Reading a binding site: a designed three-letter conversation with CheW

What would you do with a tyrosine at the edge of a strand, offering a greasy ring and a polar hydroxyl at once? That residue is the landmark of this site on the chemotaxis protein CheW from Photobacterium, an adaptor that helps link bacterial chemoreceptors to their signalling kinase. The binder is a small helical protein of 84 residues. No laboratory measurement stands behind what follows: structures and binding outcomes alike are computed predictions.

Target sequence: MKPEKIEDANSANEQIQWVTFNLENEIYGINVMDIQEVLRLSEIADVPGAPDFVMGIINLRGKVVTVIDTRKCFNLDSATITDNSRIMIVESADNVLGLLVDSVAEVIYLNRSQIDRAPKVGADENTMLIEGVAKLDDNIIILCNIENLLAKDEYKELTNLE

Starting binder sequence: SAIEDIRSVEGELVDLLRNGLDKARIERAFDRMLEHADPDLAERLEERRAELRDPGATEDDLTEIVVAMYVLADQILRKLRRAQ

Folding the sequences together gives this model.
Amino acid sequence: MKPEKIEDANSANEQIQWVTFNLENEIYGINVMDIQEVLRLSEIADVPGAPDFVMGIINLRGKVVTVIDTRKCFNLDSATITDNSRIMIVESADNVLGLLVDSVAEVIYLNRSQIDRAPKVGADENTMLIEGVAKLDDNIIILCNIENLLAKDEYKELTNLE
Amino acid sequence: SAIEDIRSVEGELVDLLRNGLDKARIERAFDRMLEHADPDLAERLEERRAELRDPGATEDDLTEIVVAMYVLADQILRKLRRAQ
């Protein structure tokens, strides 16, 4: 069966595409396969009583999409909207969400040897937002597992906003 | 093939991000992608194309447009692979 040897060689050379974005002074990455769209900032309608990680909602071609403050997911100061702000539409834990980010930077290709997976002491894989880090030029890129963007109870809070 | 064409477009988009944004090259990339997009993806592409044609578009806007195009190219590619 040829897949074993070919897949091993392909696996060693296989590259995964990441879209990078900025939050404060840090560079983050999300697997392109998890992203549906990247949108210029549009009106975000306030939702009274929404949790503090929720920026509000947008209308995307007739569909209501909840926009979250991505800085809050990384325990950063709340977002300040600028002309460079973007909304990344992603699927996370069976939810379609908008991620408000400070800016979107580039697309990079990484193979497994370029990713340093941080040891994840005491946590199971469901709770680990950061998969690892990579170096590109002189920068560290923090690679995110989009499925763990929010805690499980926070995902429940999103269903109450619909 | 359609898959090879879209992979070539992905390469062109990365080159634009790394080596210099050029509206004519970006316009041609839109044309190539639209040849393979279903109606939903074509609508999304045309929305991004309208942003390119906004006379107020900055170089930062062009960067964002090209990144958005790459995401849509990947969507086209996934749909083409499912058709196999």

The landmark is the target's Tyr109. Beside it runs a strand with Val104, Glu106 and Val107, and nearby lie Val32, Ile35 and Glu37. Two arginines, Arg61 and Arg86, add positive charge. In the starting model, the binder's helices 1, 3 and 4 cover this mixed surface. Each design below changes the running best, and a swap is kept only if it is predicted to improve on it.

Would you expect V14L, on helix 1, to destabilise the binder–target complex? Result: Yes, the complex is likely destabilised, and by a large margin, so the running best stays. The binder's Val14 packs against the target's Tyr109. With leucine the model settles on no reliable arrangement, so new contacts cannot be read. Leucine is just as greasy but larger, so a tight fit is a reasonable inference.

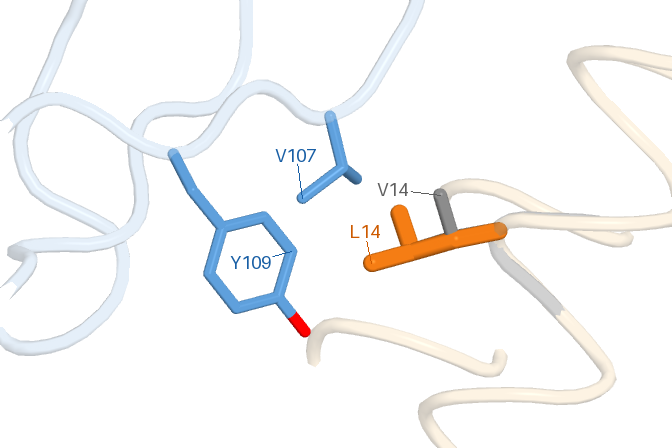
V14L laid onto the earlier design's pose, with the old side chain gray, the new one orange and the target's Val107 and Tyr109 blue. Dashes in these pictures mark polar contacts in a single prediction; the text counts only contacts that most of the models share.

Does the pair A68I and Y70W, both on helix 4, reduce binding to the target? Result: Yes, it is predicted to reduce it greatly, and neither swap is kept. Before, the binder's Ala68 touches the target's Val38, while Tyr70 packs on Gln17, Val32, Val107 and Tyr109 and hydrogen-bonds to Tyr109. Afterwards the model offers no dependable pose. Both new side chains are bulkier, which may crowd the site, but the pair cannot tell us which swap does the harm.

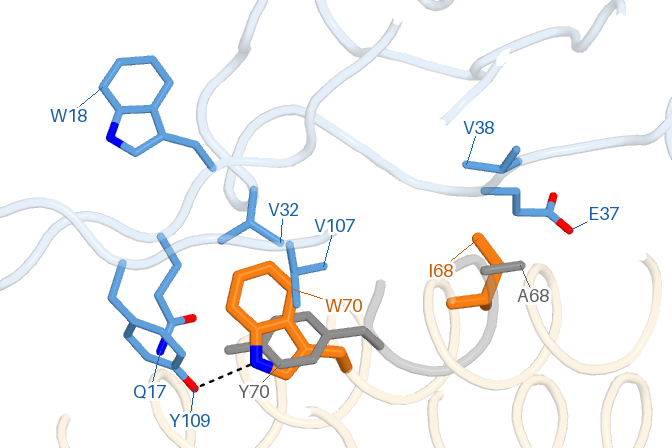
Y70W and A68I beside the target's Gln17, Trp18, Val32, Glu37, Val38, Val107 and Tyr109.

I need a binder at least as good as the running best. Does the E47F variant clear that bar? Result: No, it is predicted to fall short, and the running best stands. On helix 3, the binder's Glu47 forms a salt bridge with the target's Arg61, though it also sits near the like-charged Glu37. The phenylalanine's own pose is not dependable, but it carries no charge, so losing the partner for Arg61 is a plausible reason.

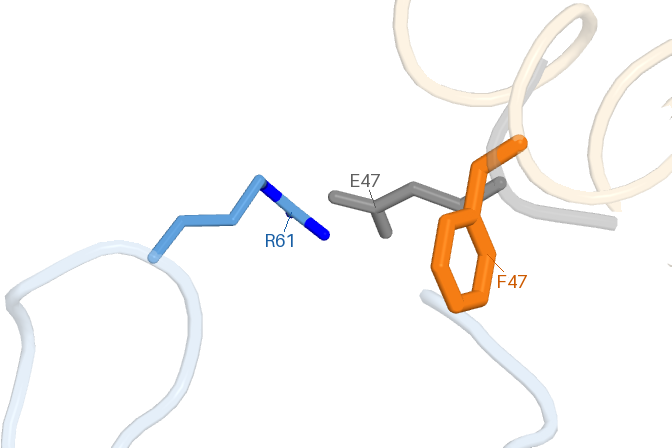
E47F on helix 3, with the target's Arg61.

What's the binding verdict on R81I, towards the end of helix 4? Result: Favorable: much stronger binding is predicted, and Ile81 is carried forward. Here is a puzzle for the room. Neither the old arginine nor the new isoleucine holds a steady contact with the target. Elsewhere the binder even loses Val71's packing on Gln36 and Arg78's hydrogen bond to the backbone of Met33. The contacts do not explain the gain.

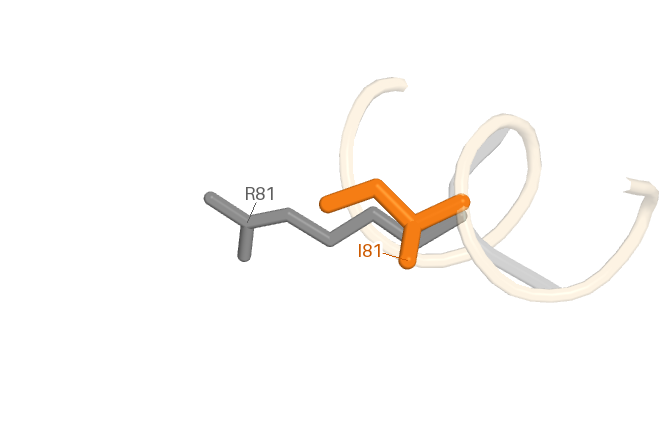
R81I on helix 4, with no target residue close enough to be drawn.

Would you expect I65V to destabilise the complex? Result: Yes, the complex is likely destabilised, to a plain but not extreme degree, and Ile65 stays. This helix 4 residue has no steady target contact before or after. Valine is greasy too, only smaller, so weaker packing inside the binder is possible, but the interface itself gives no reason.

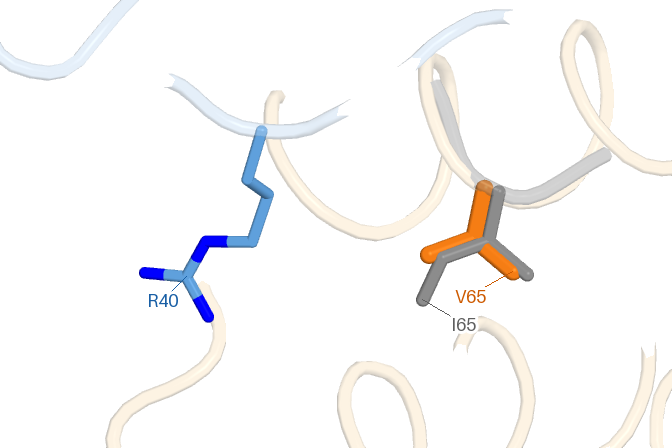
I65V on helix 4, with the target's Arg40.

Does Y70F reduce binding to the target? Result: Yes, it is predicted to reduce it greatly, and the running best keeps Tyr70. This swap keeps the ring and removes the hydroxyl. Phe70 still packs on the target's Gln17, Val32 and Val107, and now on Tyr109 as well, but the hydrogen bond to Tyr109 is gone. With the greasy contacts intact, the lost hydrogen bond is the likeliest cause.

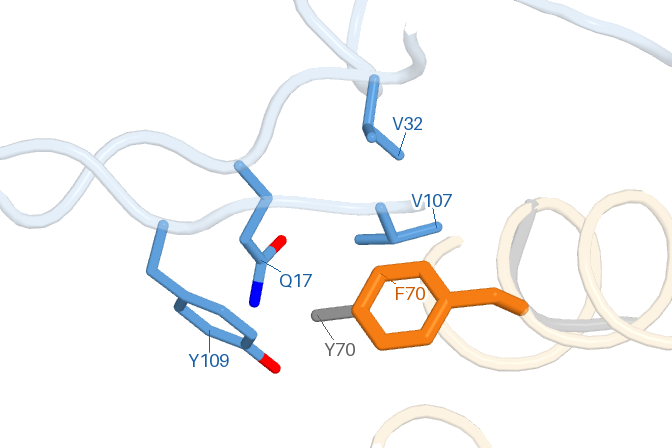
Y70F on helix 4, with the target's Gln17, Val32, Val107 and Tyr109.

I need a binder at least as good as the running best. Does the variant with R7E and L72F clear that bar? Result: Yes, and it is predicted to surpass it plainly, so both swaps are carried forward. Arg7, on helix 1, has no steady target contact, and neither does Glu7. On helix 4, Leu72 only grazes the target's Gln36 and Glu37, whereas Phe72 packs on Glu37. The binder's Arg18 also gains a salt bridge with Glu106, while Glu43 and Arg44 lose some packing. A larger ring reaching the surface may help, but the two swaps arrive together and the credit cannot be divided.

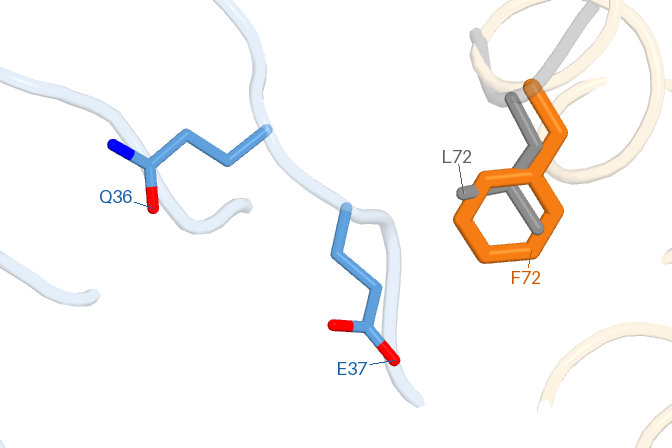
L72F on helix 4, with the target's Gln36 and Glu37.

What's the binding verdict on Y70F, asked again now that positions 7, 72 and 81 have changed? Result: Unfavorable: much weaker binding is predicted, and Tyr70 stays. The ring again keeps its packing on the target's Gln17, Val32, Val107 and Tyr109, and the hydrogen bond to Tyr109 again disappears. This time the binder's Arg18 also loses its salt bridge with Glu106, and Asp60 its contacts with Asn84. The missing hydroxyl remains the simplest inference in both backgrounds.

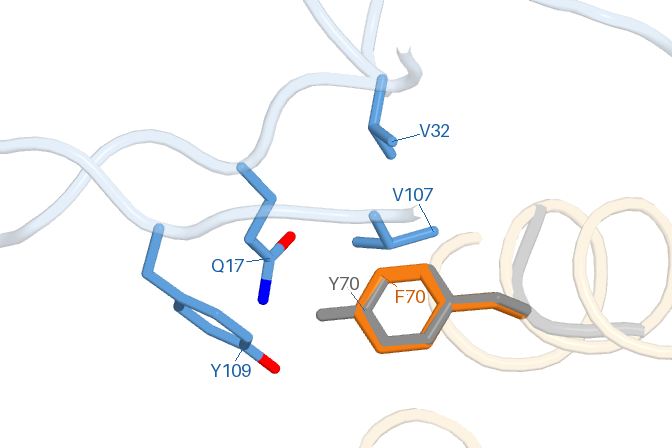
Y70F in the updated binder, with the target's Gln17, Val32, Val107 and Tyr109.

Would you expect D5E, near the start of helix 1, to destabilise the complex? Result: No, complex stability likely stays the same, and with no gain the running best keeps Asp5. Neither side chain has a steady contact with the target, and both are negatively charged. A swap that preserves charge away from the interface gives little reason for change.

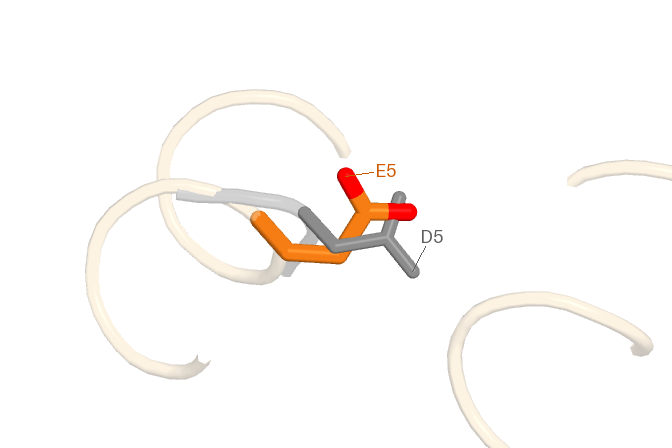
D5E on helix 1, with no target residue close enough to be drawn.

Does V71L reduce binding to the target? Result: Yes, it is predicted to reduce it greatly, and Val71 stays. On helix 4, Val71 packs on the target's Ile35. Leu71 keeps that contact and adds Glu37, yet the binder's Glu64 lets go of Val104. More contact at one position is clearly no guarantee. The larger side chain may disturb its surroundings, though the contacts do not prove it.

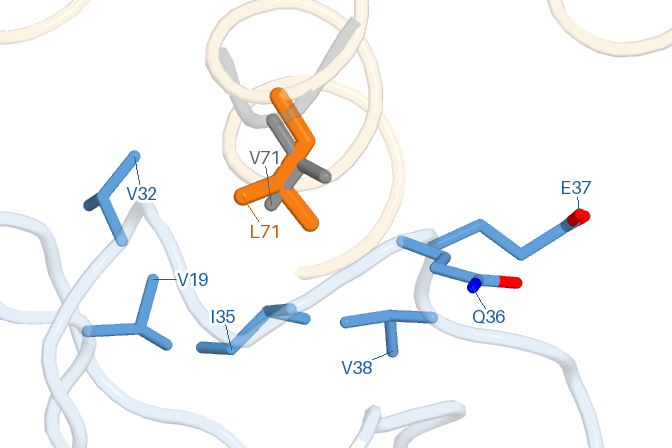
V71L on helix 4, with the target's Val19, Val32, Ile35, Gln36, Glu37 and Val38.

I need a binder at least as good as the running best. Does the R48W variant clear that bar? Result: No, it is predicted to fall far short, and Arg48 stays. On helix 3, Arg48 hydrogen-bonds to the backbone of the target's Val38. Trp48 packs on Leu39 and Arg40 instead, and the binder's Asp60 loses its contacts with Asn84. A plausible reading is that a broad greasy ring does not repay the lost polar contact and positive charge.

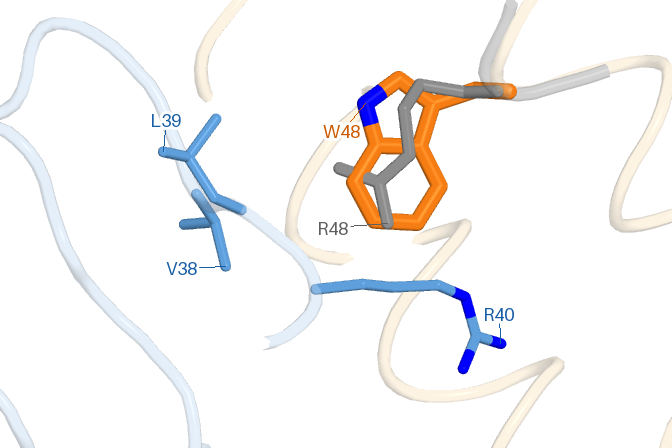
R48W on helix 3, with the target's Val38, Leu39 and Arg40.

What's the binding verdict on Q75R? Result: Unfavorable: weaker binding is predicted, and Gln75 stays. On helix 4, Gln75 hydrogen-bonds to the backbone of the target's Ile35 and Gln36. Arg75 keeps only the bond at Gln36. Both side chains are polar, so the lost second hydrogen bond is the likely difference.

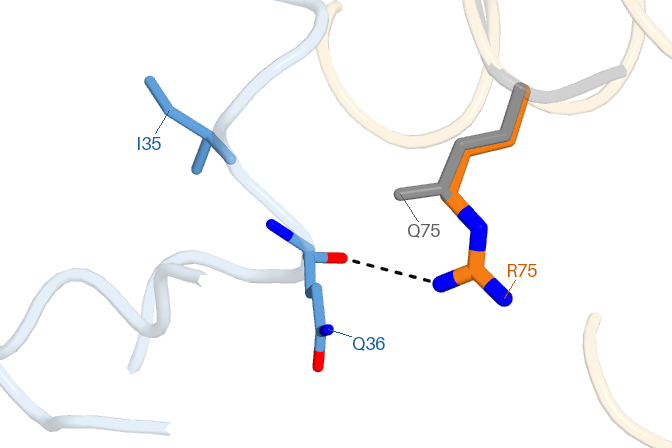
Q75R on helix 4, with the target's Ile35 and Gln36.

Would you expect E64A to destabilise the complex? Result: No, the complex is likely stabilised, by a plain margin, and Ala64 is carried forward. On helix 4, Glu64 packs on the target's Val38, Arg86 and Val104 and forms a salt bridge with Arg86. Ala64 keeps only some packing on Arg86. Elsewhere the binder's Glu47 gains a salt bridge with Arg61 and Thr63 touches Ala105, but Arg18 loses its bridge to Glu106 and Arg48 its hydrogen bond at Val38. With contacts both won and lost, they do not settle why the smaller residue does better.

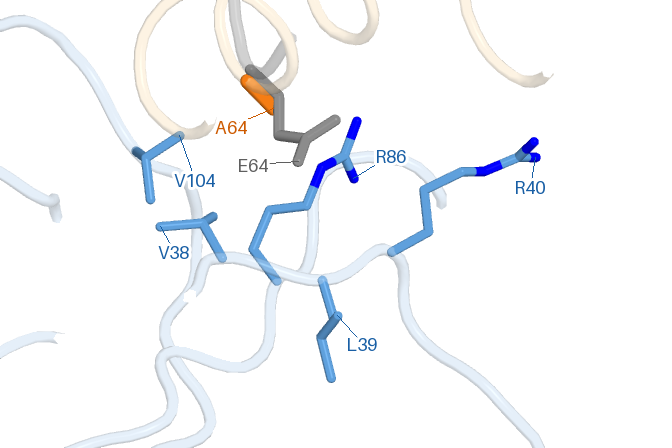
E64A on helix 4, with the target's Val38, Leu39, Arg40, Arg86 and Val104.

Does F72R reduce binding to the target? Result: Yes, it is predicted to reduce it greatly, and Phe72 stays. Phe72 packs on the target's Glu37. Arg72 makes a salt bridge with that same residue, which sounds attractive, but it also brings positive charge close to Arg61, and the binder's Arg44 loses its own bridge to Glu37. Repulsion from Arg61 may be part of the cost.

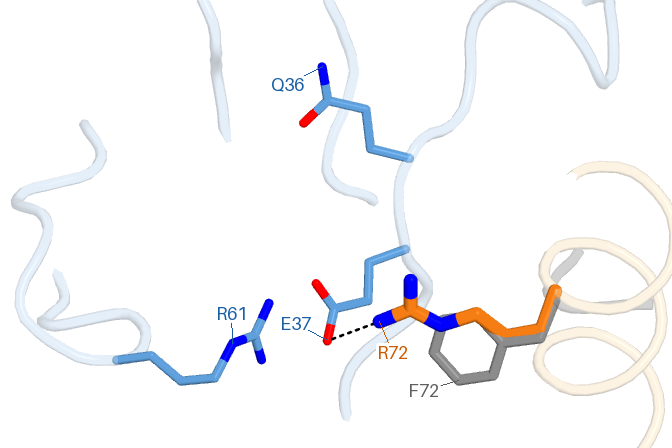
F72R on helix 4, with the target's Gln36, Glu37 and Arg61.

I need a binder at least as good as the running best. Does the D61Q variant clear that bar? Result: No, it is predicted to fall far short, and Asp61 stays. At helix 4, Asp61 forms a salt bridge with the target's Arg86. Gln61 has only fleeting contact with Arg40, Asp83 and Arg86, and the whole binder shifts in the model. Glutamine is polar but neutral, so the lost negative charge is the likely reason.

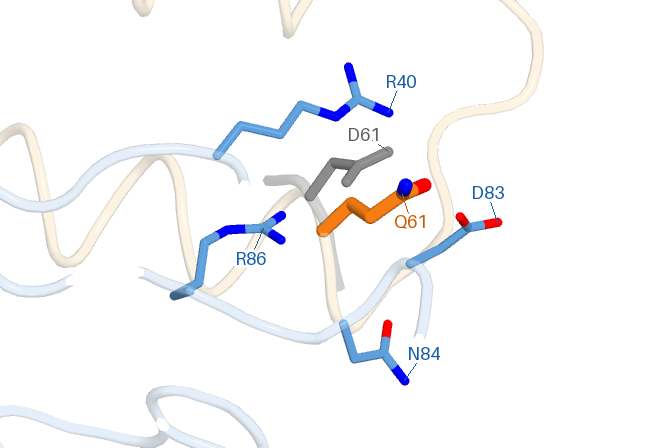
D61Q on helix 4, with the target's Arg40, Asp83, Asn84 and Arg86.

What's the binding verdict on Y70L? Result: Unfavorable: much weaker binding is predicted, and Tyr70 stays. Leu70 keeps packing on the target's Val107 but loses Gln17, Val32 and Tyr109, along with the hydrogen bond to Tyr109. A salt bridge regained between the binder's Arg18 and Glu106 does not rescue it. Leucine has neither ring nor hydroxyl, which fits the loss.

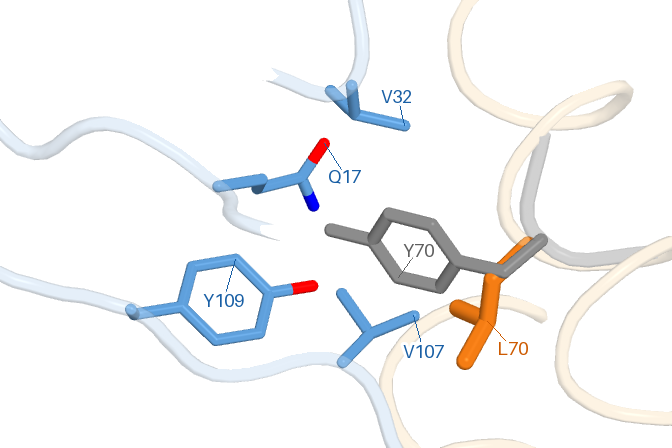
Y70L on helix 4, with the target's Gln17, Val32, Val107 and Tyr109.

Would you expect V67I to destabilise the complex? Result: No, complex stability likely stays about the same, so the running best keeps Val67. On helix 4, Val67 packs on the target's Val19, Val104 and Glu106. Ile67 keeps all three and adds Ala105, while the binder's Leu17 and Thr63 each lose a contact. Both side chains are greasy and similar in shape, so an even result is unsurprising.

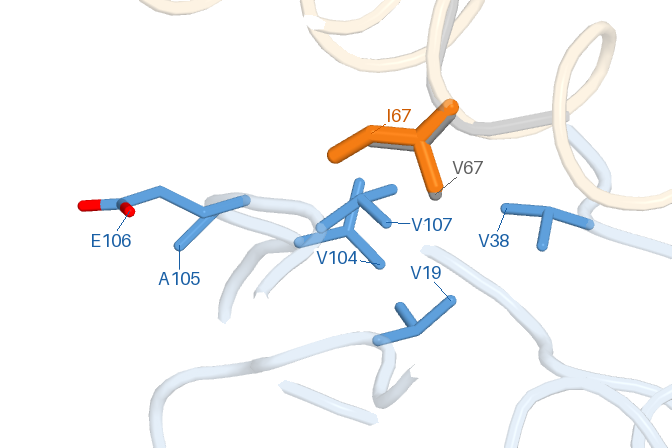
V67I on helix 4, with the target's Val19, Val38, Val104, Ala105, Glu106 and Val107.

The overall best is therefore the binder carrying R7E, E64A, L72F and R81I, predicted to bind far better than the starting design.

Final binder sequence: SAIEDIESVEGELVDLLRNGLDKARIERAFDRMLEHADPDLAERLEERRAELRDPGATEDDLTAIVVAMYVFADQILRKLIRAQ

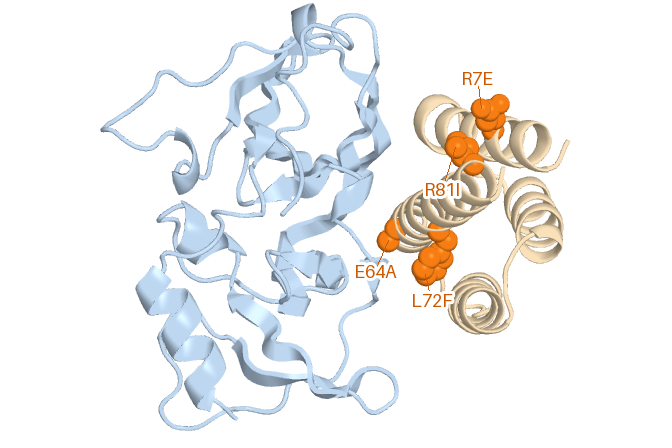
The whole final complex, with the target pale blue, the binder pale orange and the side chains that differ from the start shown as orange spheres.

So what does this target want from a binder? The predictions favor a tyrosine at binder position 70, where a ring meets the target's Gln17, Val32 and Val107 and a hydroxyl answers Tyr109; phenylalanine and leucine both cost dearly. Around it they favor compact greasy residues: valine rather than leucine at 14 and 71, and valine or isoleucine at 67. At 72, phenylalanine beats arginine beside Glu37 and Arg61, though its advantage over leucine was seen only together with R7E.

Charge should be placed with care. The predictions favor aspartate at 61, facing Arg86, glutamate rather than phenylalanine at 47, near Arg61, and arginine rather than tryptophan at 48, near Glu37 and Val38. Glutamine at 75 suits the backbone at Ile35 and Gln36 better than arginine. Yet alanine beats glutamate at 64, so one more acid near Arg86 is not automatically useful. Avoid extra bulk in the tight greasy positions, and avoid trading a matched polar contact for a greasy one. Finally, keep some humility about residues that do not touch the target: isoleucine is favored at 81 and 65, and the contacts do not say why.